# A nanobody against a Streptomyces acyl carrier protein

This site on a Streptomyces acyl carrier protein is an oily patch with a charged rim. A binder has to shield its leucines, valine and phenylalanine from water without burying the nearby glutamates and arginine unpaired. All structures and outcomes here are computed, and none has been checked by experiment.

Target: MDDSIAAVVRATVAEVLEVEPGDIADDDLLLGLPCGDSLRLLQIVVLVEERTGAELFEEDLLMARTVGDLAKLAQGVPI

Starting nanobody: QVQLQESGGGLVQAGGSLRLSCAASGSISRFEAVGWYRQAPGKEREFVAGITSGGSTGYADSVKGRFTISRDNDTVYLQMNSLKPEDTAVYYCAALEILSGSSGSYTAYWGQGTQVTVSS

Predicted starting complex, target first:
Amino acid sequence: MDDSIAAVVRATVAEVLEVEPGDIADDDLLLGLPCGDSLRLLQIVVLVEERTGAELFEEDLLMARTVGDLAKLAQGVPI
Amino acid sequence: QVQLQESGGGLVQAGGSLRLSCAASGSISRFEAVGWYRQAPGKEREFVAGITSGGSTGYADSVKGRFTISRDNDTVYLQMNSLKPEDTAVYYCAALEILSGSSGSYTAYWGQGTQVTVSS
Repeated sequence: MDDSIAAVVRATVAEVLEVEPGDIADDDLLLGLPCGDSLRLLQIVVLVEERTGAELFEEDLLMARTVGDLAKLAQGVPI
Repeated sequence: QVQLQESGGGLVQAGGSLRLSCAASGSISRFEAVGWYRQAPGKEREFVAGITSGGSTGYADSVKGRFTISRDNDTVYLQMNSLKPEDTAVYYCAALEILSGSSGSYTAYWGQGTQVTVSS
């Protein structure tokens, strides 16, 4: 189980959006969180790739709408 | 086909200026966000500046007051003034597209990078 990857993703989202990790649920929409916008979403994707090694850029099937979806993609788990 | 193409890098003396361009193979307006990132040897890639389709901008603290991001229909620009040796890096353009007709999908793209070298 890749709990550490999911924790990195949650911490990264919290860091970029300047919120506490405990305020983020897996089913929260990335653009629906406080201060969420497209530039911060881009930054989240960049940092998650950098910190986890996941290949997130130029993916035809990137369907990461929620925090949990992004964590699953970073772990290599199909959504 | 290349989605993003950077240009404008080069060698410049400290205190000088450069203007980077990021062009998209369609219209840059298709992207909800465009950002500049940089990576020096042995360092993590870092955010420099970004602009949204609505015109909102953001800057890293290290470049505020020296760099300005702007856009037109075809191109995003990064005007870099008062350059320092610490600004030496490969600069990458990145863009985020929200795919219409998809179930809330996002696609992010990297450019190929352009070298900026600031000599003292």

Numbering is sequential along each chain and follows no antibody scheme. At the start, the nanobody's framework lies against target Gln43, Val46 and Glu50, CDR1 meets Ser38 and Leu39, and CDR3 reaches from Leu42 to Arg65. Substitutions are always in the binder, and each design is built from and compared with the running best.

## CDR3 and the target's Leu61–Arg65 segment

The first design combines L96Y and S105W. Leu96 packs on target Ser38, Leu41 and Leu42, while Ser105 grazes Leu62. It scores far below the start, and no reliable pose emerges. Either large ring could crowd the interface.

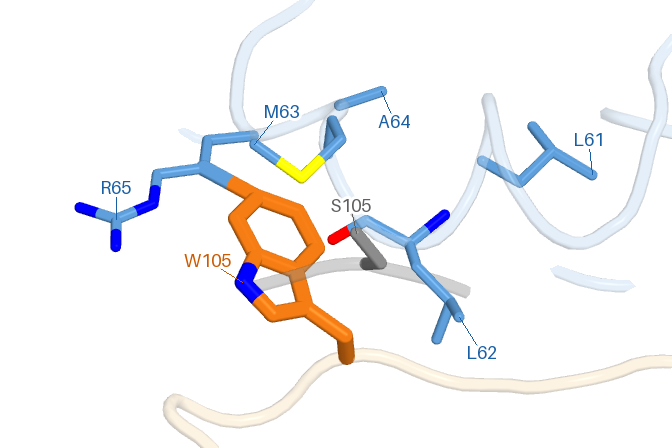
S105W near target Leu61 to Arg65, with the old side chain gray, the new one orange and target residues blue. Dashes in these pictures mark polar contacts in a single prediction; the text counts only contacts that most of the models share.

S105V and T107S change that same serine and a threonine resting on target Glu58. The modelled interaction gets stronger, making this the running best. Val105 packs on target Leu61, Ser107 brushes it, and binder Leu99 joins them. The backbone hydrogen bond to target Arg65 passes from binder Ser103 to Ser102. Better cover for Leu61 may explain the gain, though neither substitution is tested alone.

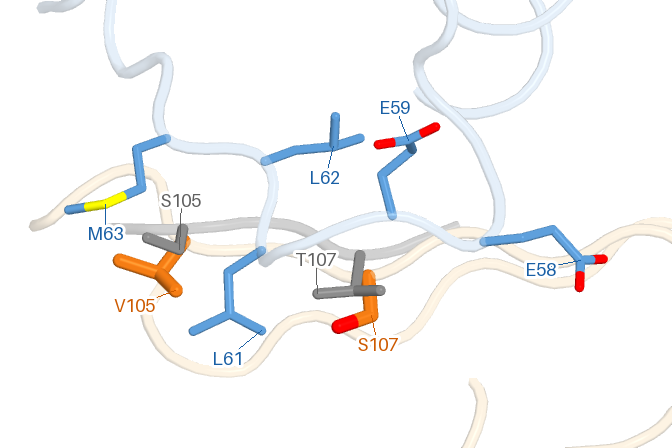
S105V and T107S beside target Glu58, Leu61 and Leu62.

Next come S100G, where the serine has no steady contact, and S103T, where it just reaches target Arg65. This design is expected to be a much weaker binder. Thr103 gains a backbone hydrogen bond to Arg65, but binder Ser102 loses its own, and Gly104 lets go of target Ala64. The loop may be settling into a poorer shape.

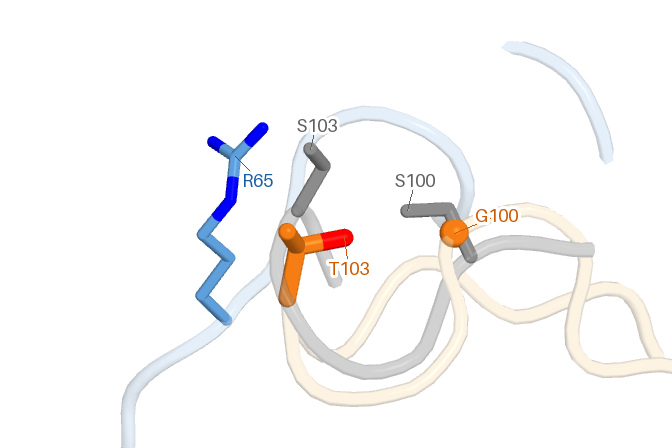
S103T and S100G with target Arg65.

G104P, Y106F and S107T are tried together. Gly104 pairs backbone to backbone with target Ala64, and Ser107 skims Leu61. Tyr106 packs on target Leu31, Leu41 and Leu62 and hydrogen-bonds to the backbones of Leu62 and Ala64. The result falls far below the running best, without a dependable pose. Proline lacks a backbone NH and phenylalanine a hydroxyl, so both links to Ala64 may suffer.

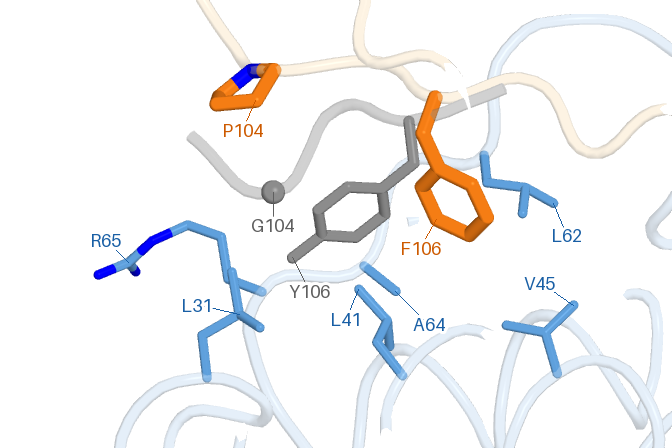
Y106F and G104P overlaid on the earlier pose, near target Leu31, Leu41, Leu62 and Ala64.

L96G and Y106W replace both residues that pack on target Leu41. The modelled interaction gets much weaker, and the binder's placement is uncertain. Glycine plausibly leaves a cavity, while tryptophan may not fit the tyrosine's space.

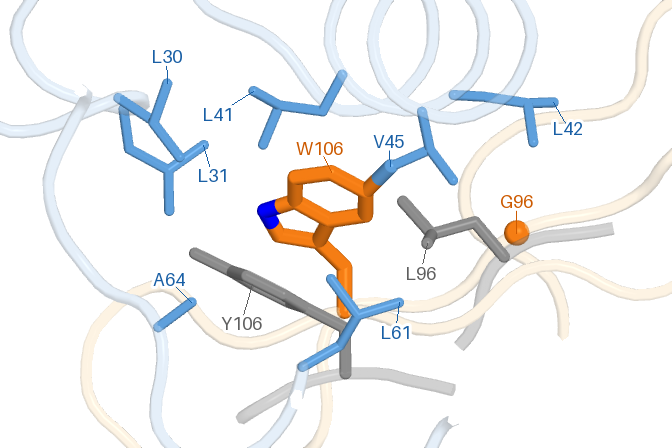
Y106W and L96G among target Leu31, Leu41, Leu42 and Ala64.

S102Y and G104D alter residues whose backbones bond to target Arg65 and Ala64, respectively. The design scores far lower and has no trustworthy pose. Although aspartate might seem suited to a nearby arginine, the loop may need glycine's unusual backbone freedom.

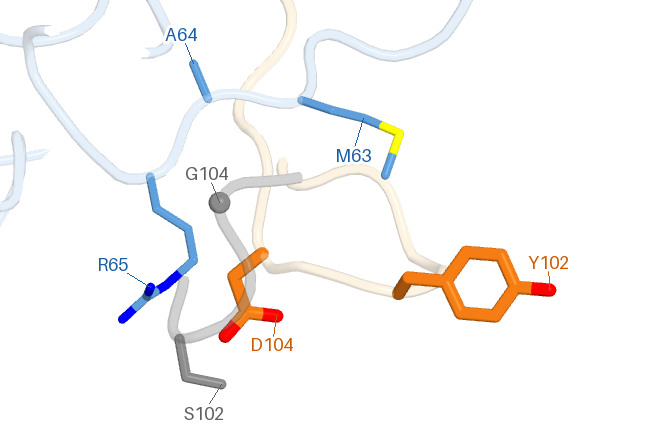
G104D and S102Y overlaid on the earlier pose, beside target Met63, Ala64 and Arg65.

## The CDR loops across the helical face and Phe57

G104D returns with G58L and A108F. Gly58 lightly touches target Leu39, while Ala108 packs on Phe57 and pairs with the backbone of Glu58. A much weaker binder is predicted. Phe108 spreads over target Leu41, Leu42, Val45, Phe57 and Leu62, Leu58 meets Arg40, and Asp104 rests against Arg65. However, binder Glu32 and Leu96 lose target Ser38. The added packing may come at the cost of the surrounding fit.

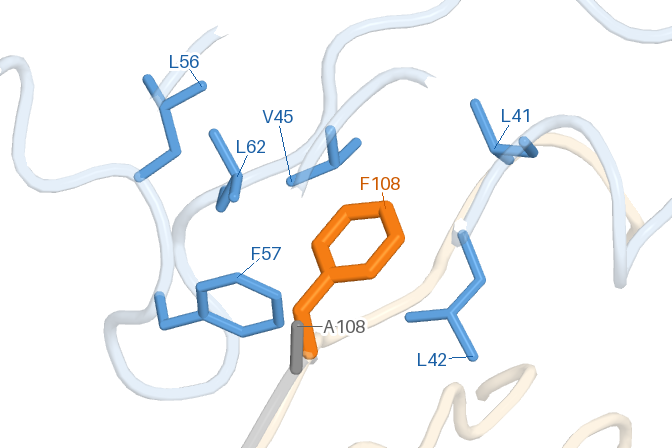
A108F among target Leu41, Leu42, Val45, Phe57 and Leu62.

G104S and Y106R change both residues bonded to target Ala64. Here the modelled interaction gets weaker. The pose shifts, with Arg106 forming salt bridges to target Glu49 and Glu55 and Ser104 barely reaching Phe57. The charged side chain apparently leaves the leucines for acidic partners, which do not make up the loss.

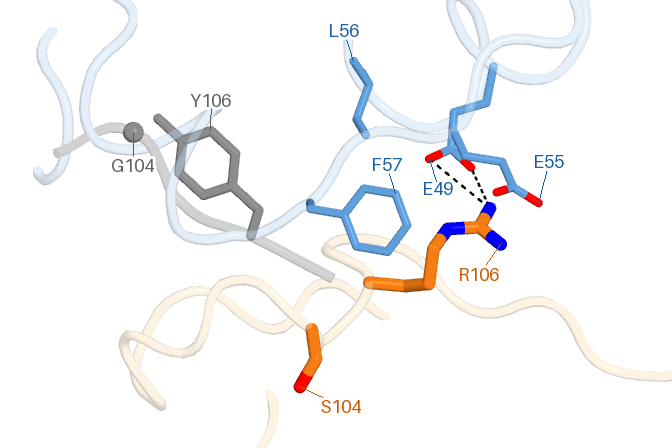
Y106R and G104S near target Glu49, Glu55 and Phe57, with the old binder overlaid on the new pose.

In the design with E32Q and G104M, the original residues make backbone hydrogen bonds to target Ser38 and Ala64, respectively. It lands far below the running best, with no settled pose. Both new residues could in principle keep those bonds, so loop shape is a possible cause.

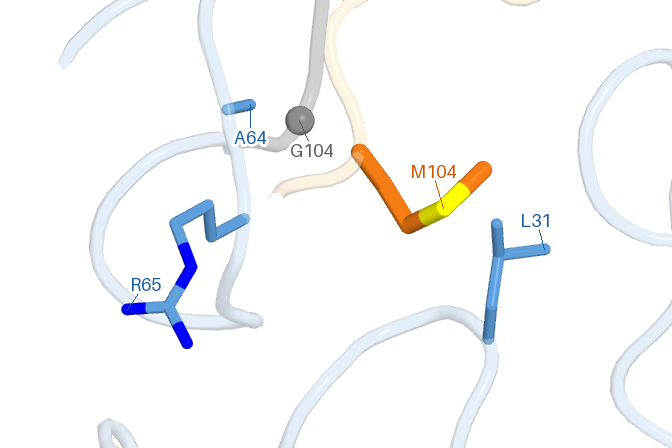
G104M overlaid on the earlier pose, near target Leu31, Ala64 and Arg65.

L96Y is now paired with G101L. Leu96 sits against target Ser38, Leu41 and Leu42, and Gly101 grazes Leu31. The design is expected to bind far more weakly, and its pose is unresolved. Both Tyr96 designs behave this way, suggesting that tyrosine suits this leucine-lined spot poorly.

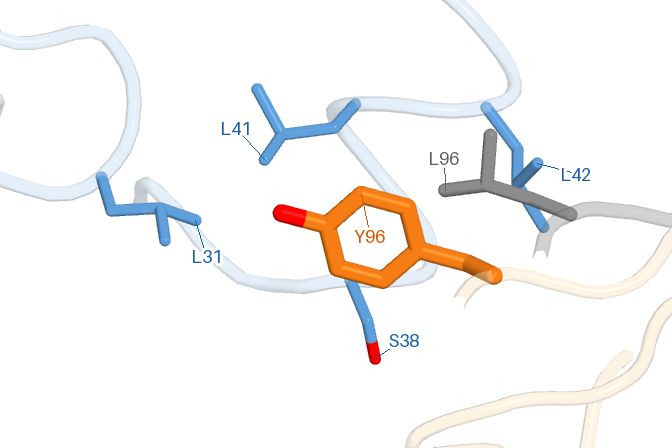
L96Y with target Leu31, Ser38, Leu41 and Leu42.

T52K and Y109F concern light contacts: Thr52 with target Ser38 and Leu39, and Tyr109 with Phe57 and Glu58. The pair scores far below the running best and yields no credible pose. Those slight contacts do not explain so large a drop.

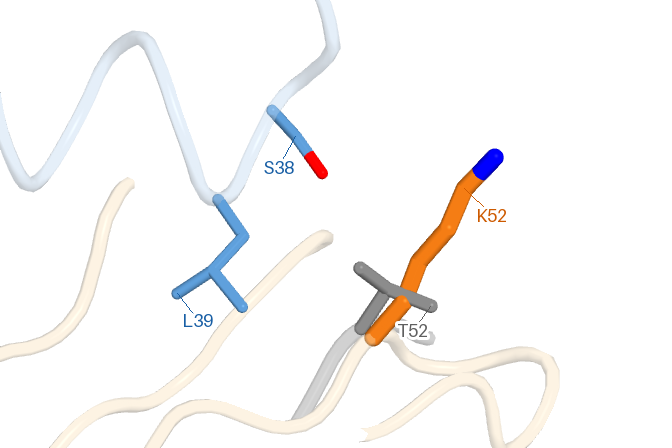
T52K overlaid on the earlier pose, beside target Ser38 and Leu39.

G58E, G104Y and A108P replace residues touching target Leu39, Ala64, and Phe57 with Glu58, respectively. The modelled interaction weakens sharply. Binder Glu58 forms a salt bridge with target Arg40, but Tyr104 and Pro108 make only glancing contacts. Backbone bonds to target Glu58, Ala64 and Arg65 disappear, probably outweighing the new charge pair.

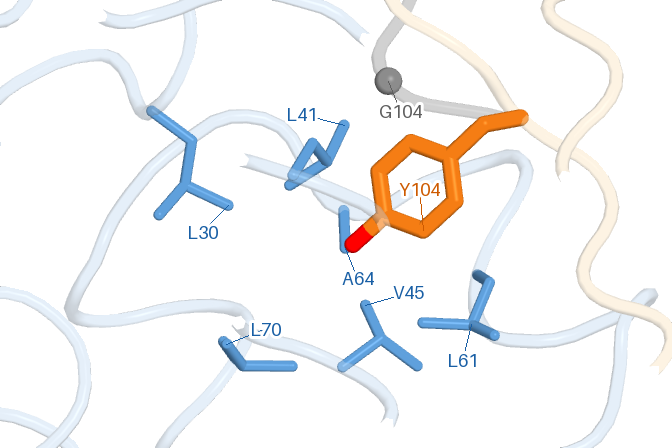
G104Y near target Leu30, Leu61 and Ala64, with the old binder overlaid on the new pose.

G35I and A108Y enlarge a glycine that skims target Leu42 and the alanine on Phe57. This design is expected to be a weaker binder. Both new residues pack on target Leu42, and Tyr108 also reaches Val45, Phe57 and Leu62. Meanwhile binder Ala33 loses Leu42, and Tyr106 loses its bond to Ala64. As with Phe108, the ring may displace its neighbours.

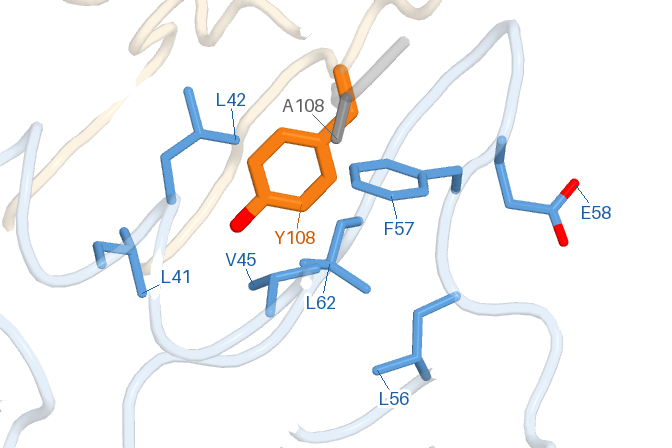
A108Y among target Leu42, Val45, Phe57 and Leu62.

## CDR3 around Leu31, Leu42 and Arg65

V105I and Y106N change the valine on target Leu61 and the tyrosine spanning Leu31, Leu41 and Leu62. The design scores far lower, and no convincing pose is found. Isoleucine is a modest change, so the likelier cause is asparagine, too short and polar to cover those leucines.

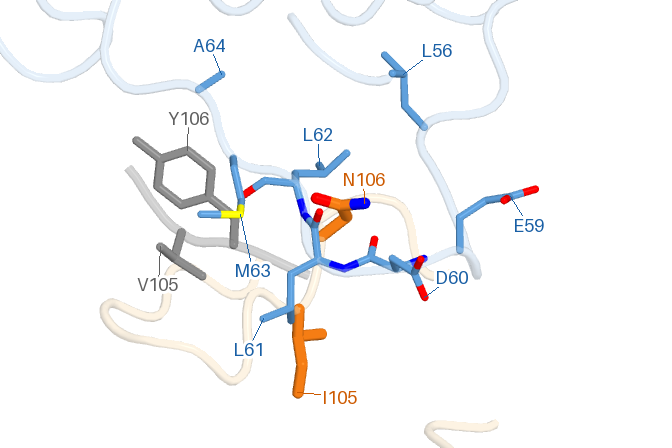
Y106N and V105I overlaid on the earlier pose, along target Leu61 to Ala64.

G101D and G104R put charges in place of a glycine grazing target Leu31 and another bonded to Ala64. The modelled interaction gets weaker. Asp101 finds no steady partner, while Arg104 lies against target Leu31 and Arg65. The bonds from binder positions 102 and 104 are lost, perhaps through loop distortion or repulsion between the arginines.

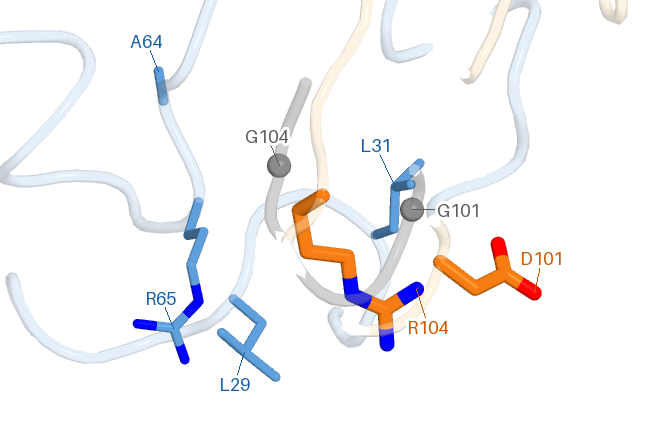
G104R and G101D near target Leu31, Ala64 and Arg65.

A33P and S102P introduce prolines where alanine packs on target Ser38, Leu39 and Leu42 and serine bonds to Arg65. The result sits far below the running best. Pro33 keeps the packing, but Pro102 has no steady contact, and binder Glu32 and Gly104 lose their backbone bonds. Proline's rigidity probably disturbs the adjacent backbone.

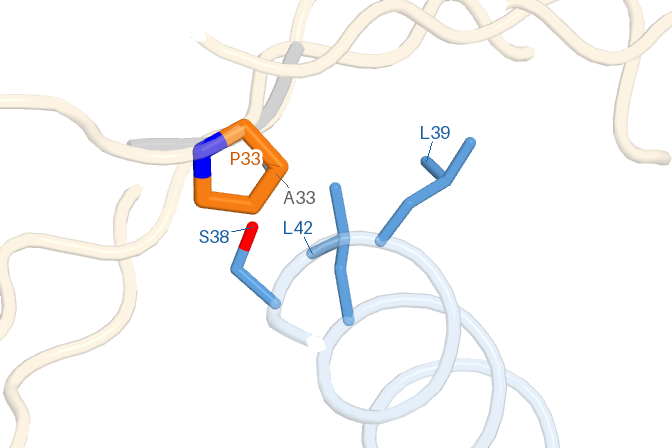
A33P against target Ser38, Leu39 and Leu42.

G50Y, S103W and Y106L replace light contacts with target Leu39 and Arg65, along with the tyrosine's packing and hydrogen bonds. Predicted binding is much weaker, with no well-defined pose. Leucine keeps the oily character but lacks tyrosine's reach and hydroxyl, and the added rings may also interfere.

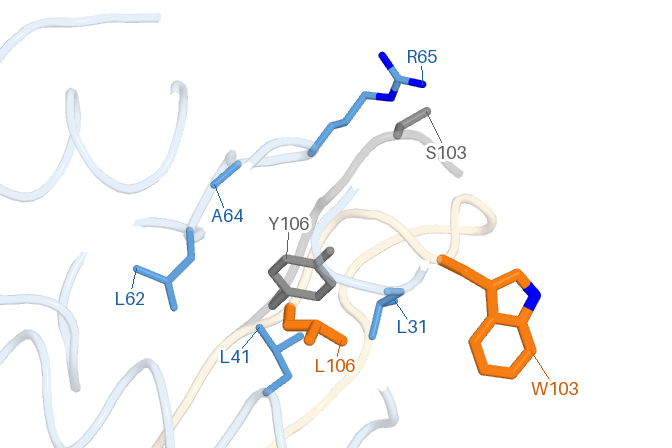
Y106L and S103W overlaid on the earlier pose, near target Leu31, Leu41, Leu62 and Arg65.

S103Q and A108L change the serine grazing target Arg65 and the alanine on Phe57. The design scores above the running best and takes its place. Gln103 still barely meets Arg65, while Leu108 packs on both target Leu42 and Phe57. Binder Ile98 gains target Leu31 and Thr52 gains Leu39, though Ala94 loses Leu42. Leucine plausibly fills space with less disruption than a ring, but its effect is not isolated.

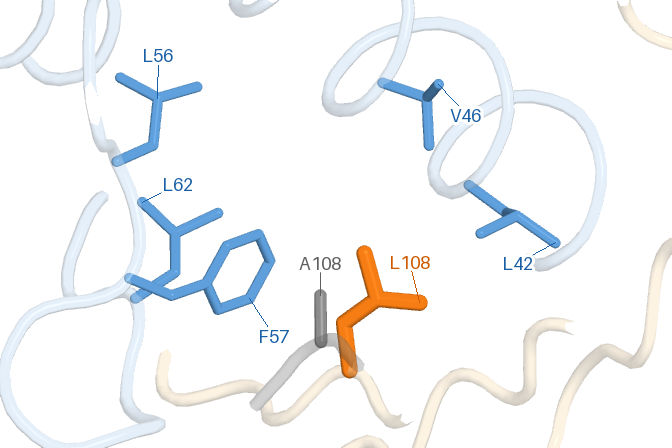
A108L among target Leu42, Val46, Phe57 and Leu62.

L96F, G101Y and S102Q are added to that design. Leu96 packs on target Leu41 and Leu42, Gly101 skims Leu31, and Ser102 bonds to Arg65. The modelled interaction gets stronger, and this becomes the running best. Phe96 keeps both leucines, Tyr101 packs on Leu31, and Gln102 retains the backbone bond. Binder Tyr106 regains its bond to target Ala64, and Tyr109 meets Asp60. The rings may cover the leucines more fully, with Phe96 avoiding the cost of burying Tyr96's hydroxyl, although the credit cannot be divided.

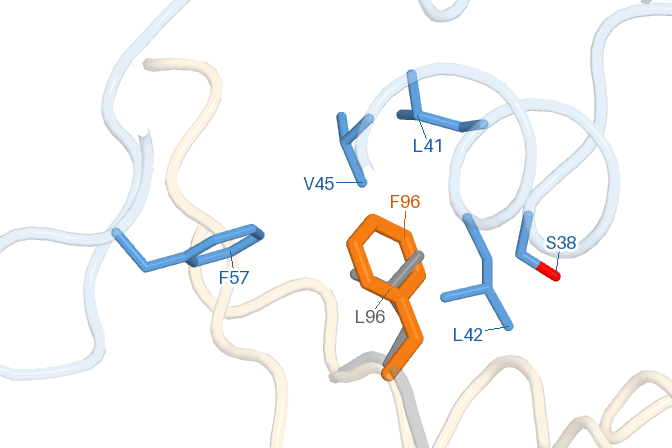
L96F beside target Ser38, Leu41, Leu42 and Phe57.

## The complex

The overall best carries L96F, G101Y, S102Q, S103Q, S105V, T107S and A108L, all in CDR3. It scores far above the start, and its interface is predicted with confidence.

Final nanobody: QVQLQESGGGLVQAGGSLRLSCAASGSISRFEAVGWYRQAPGKEREFVAGITSGGSTGYADSVKGRFTISRDNDTVYLQMNSLKPEDTAVYYCAAFEILSYQQGVYSLYWGQGTQVTVSS

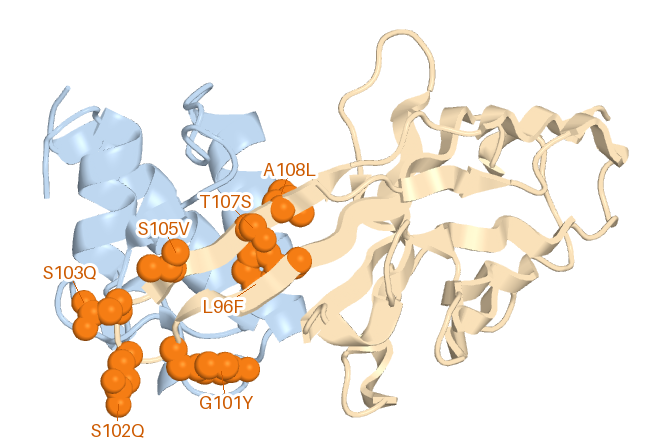
The whole final complex, with the target pale blue, the binder pale orange and side chains that differ from the start as orange spheres.

## What the target wants

The predictions favor nonpolar cover for target Leu31, Leu41, Leu42 and Phe57. In the binder, that means phenylalanine or leucine at 96, leucine at 108, and Ile98 and Tyr101 over Leu31. Valine suits 105, where it finishes against target Met63.

They also favor keeping binder Gly104 and Tyr106, which hold the backbone of target Leu62 and Ala64. Every design replacing either scores lower, though always with other substitutions present. Serine or glutamine at 102 preserves the backbone bond to target Arg65. Elsewhere, binder Glu32 bonds to target Ser38, Phe47 covers Leu39, Tyr37 and Trp110 cover Val46, and Arg45 pairs with Glu50.

The models argue against prolines in these loops, tyrosine or glycine at 96, aromatic rings at 108, and salt bridges gained at the expense of existing packing and backbone bonds.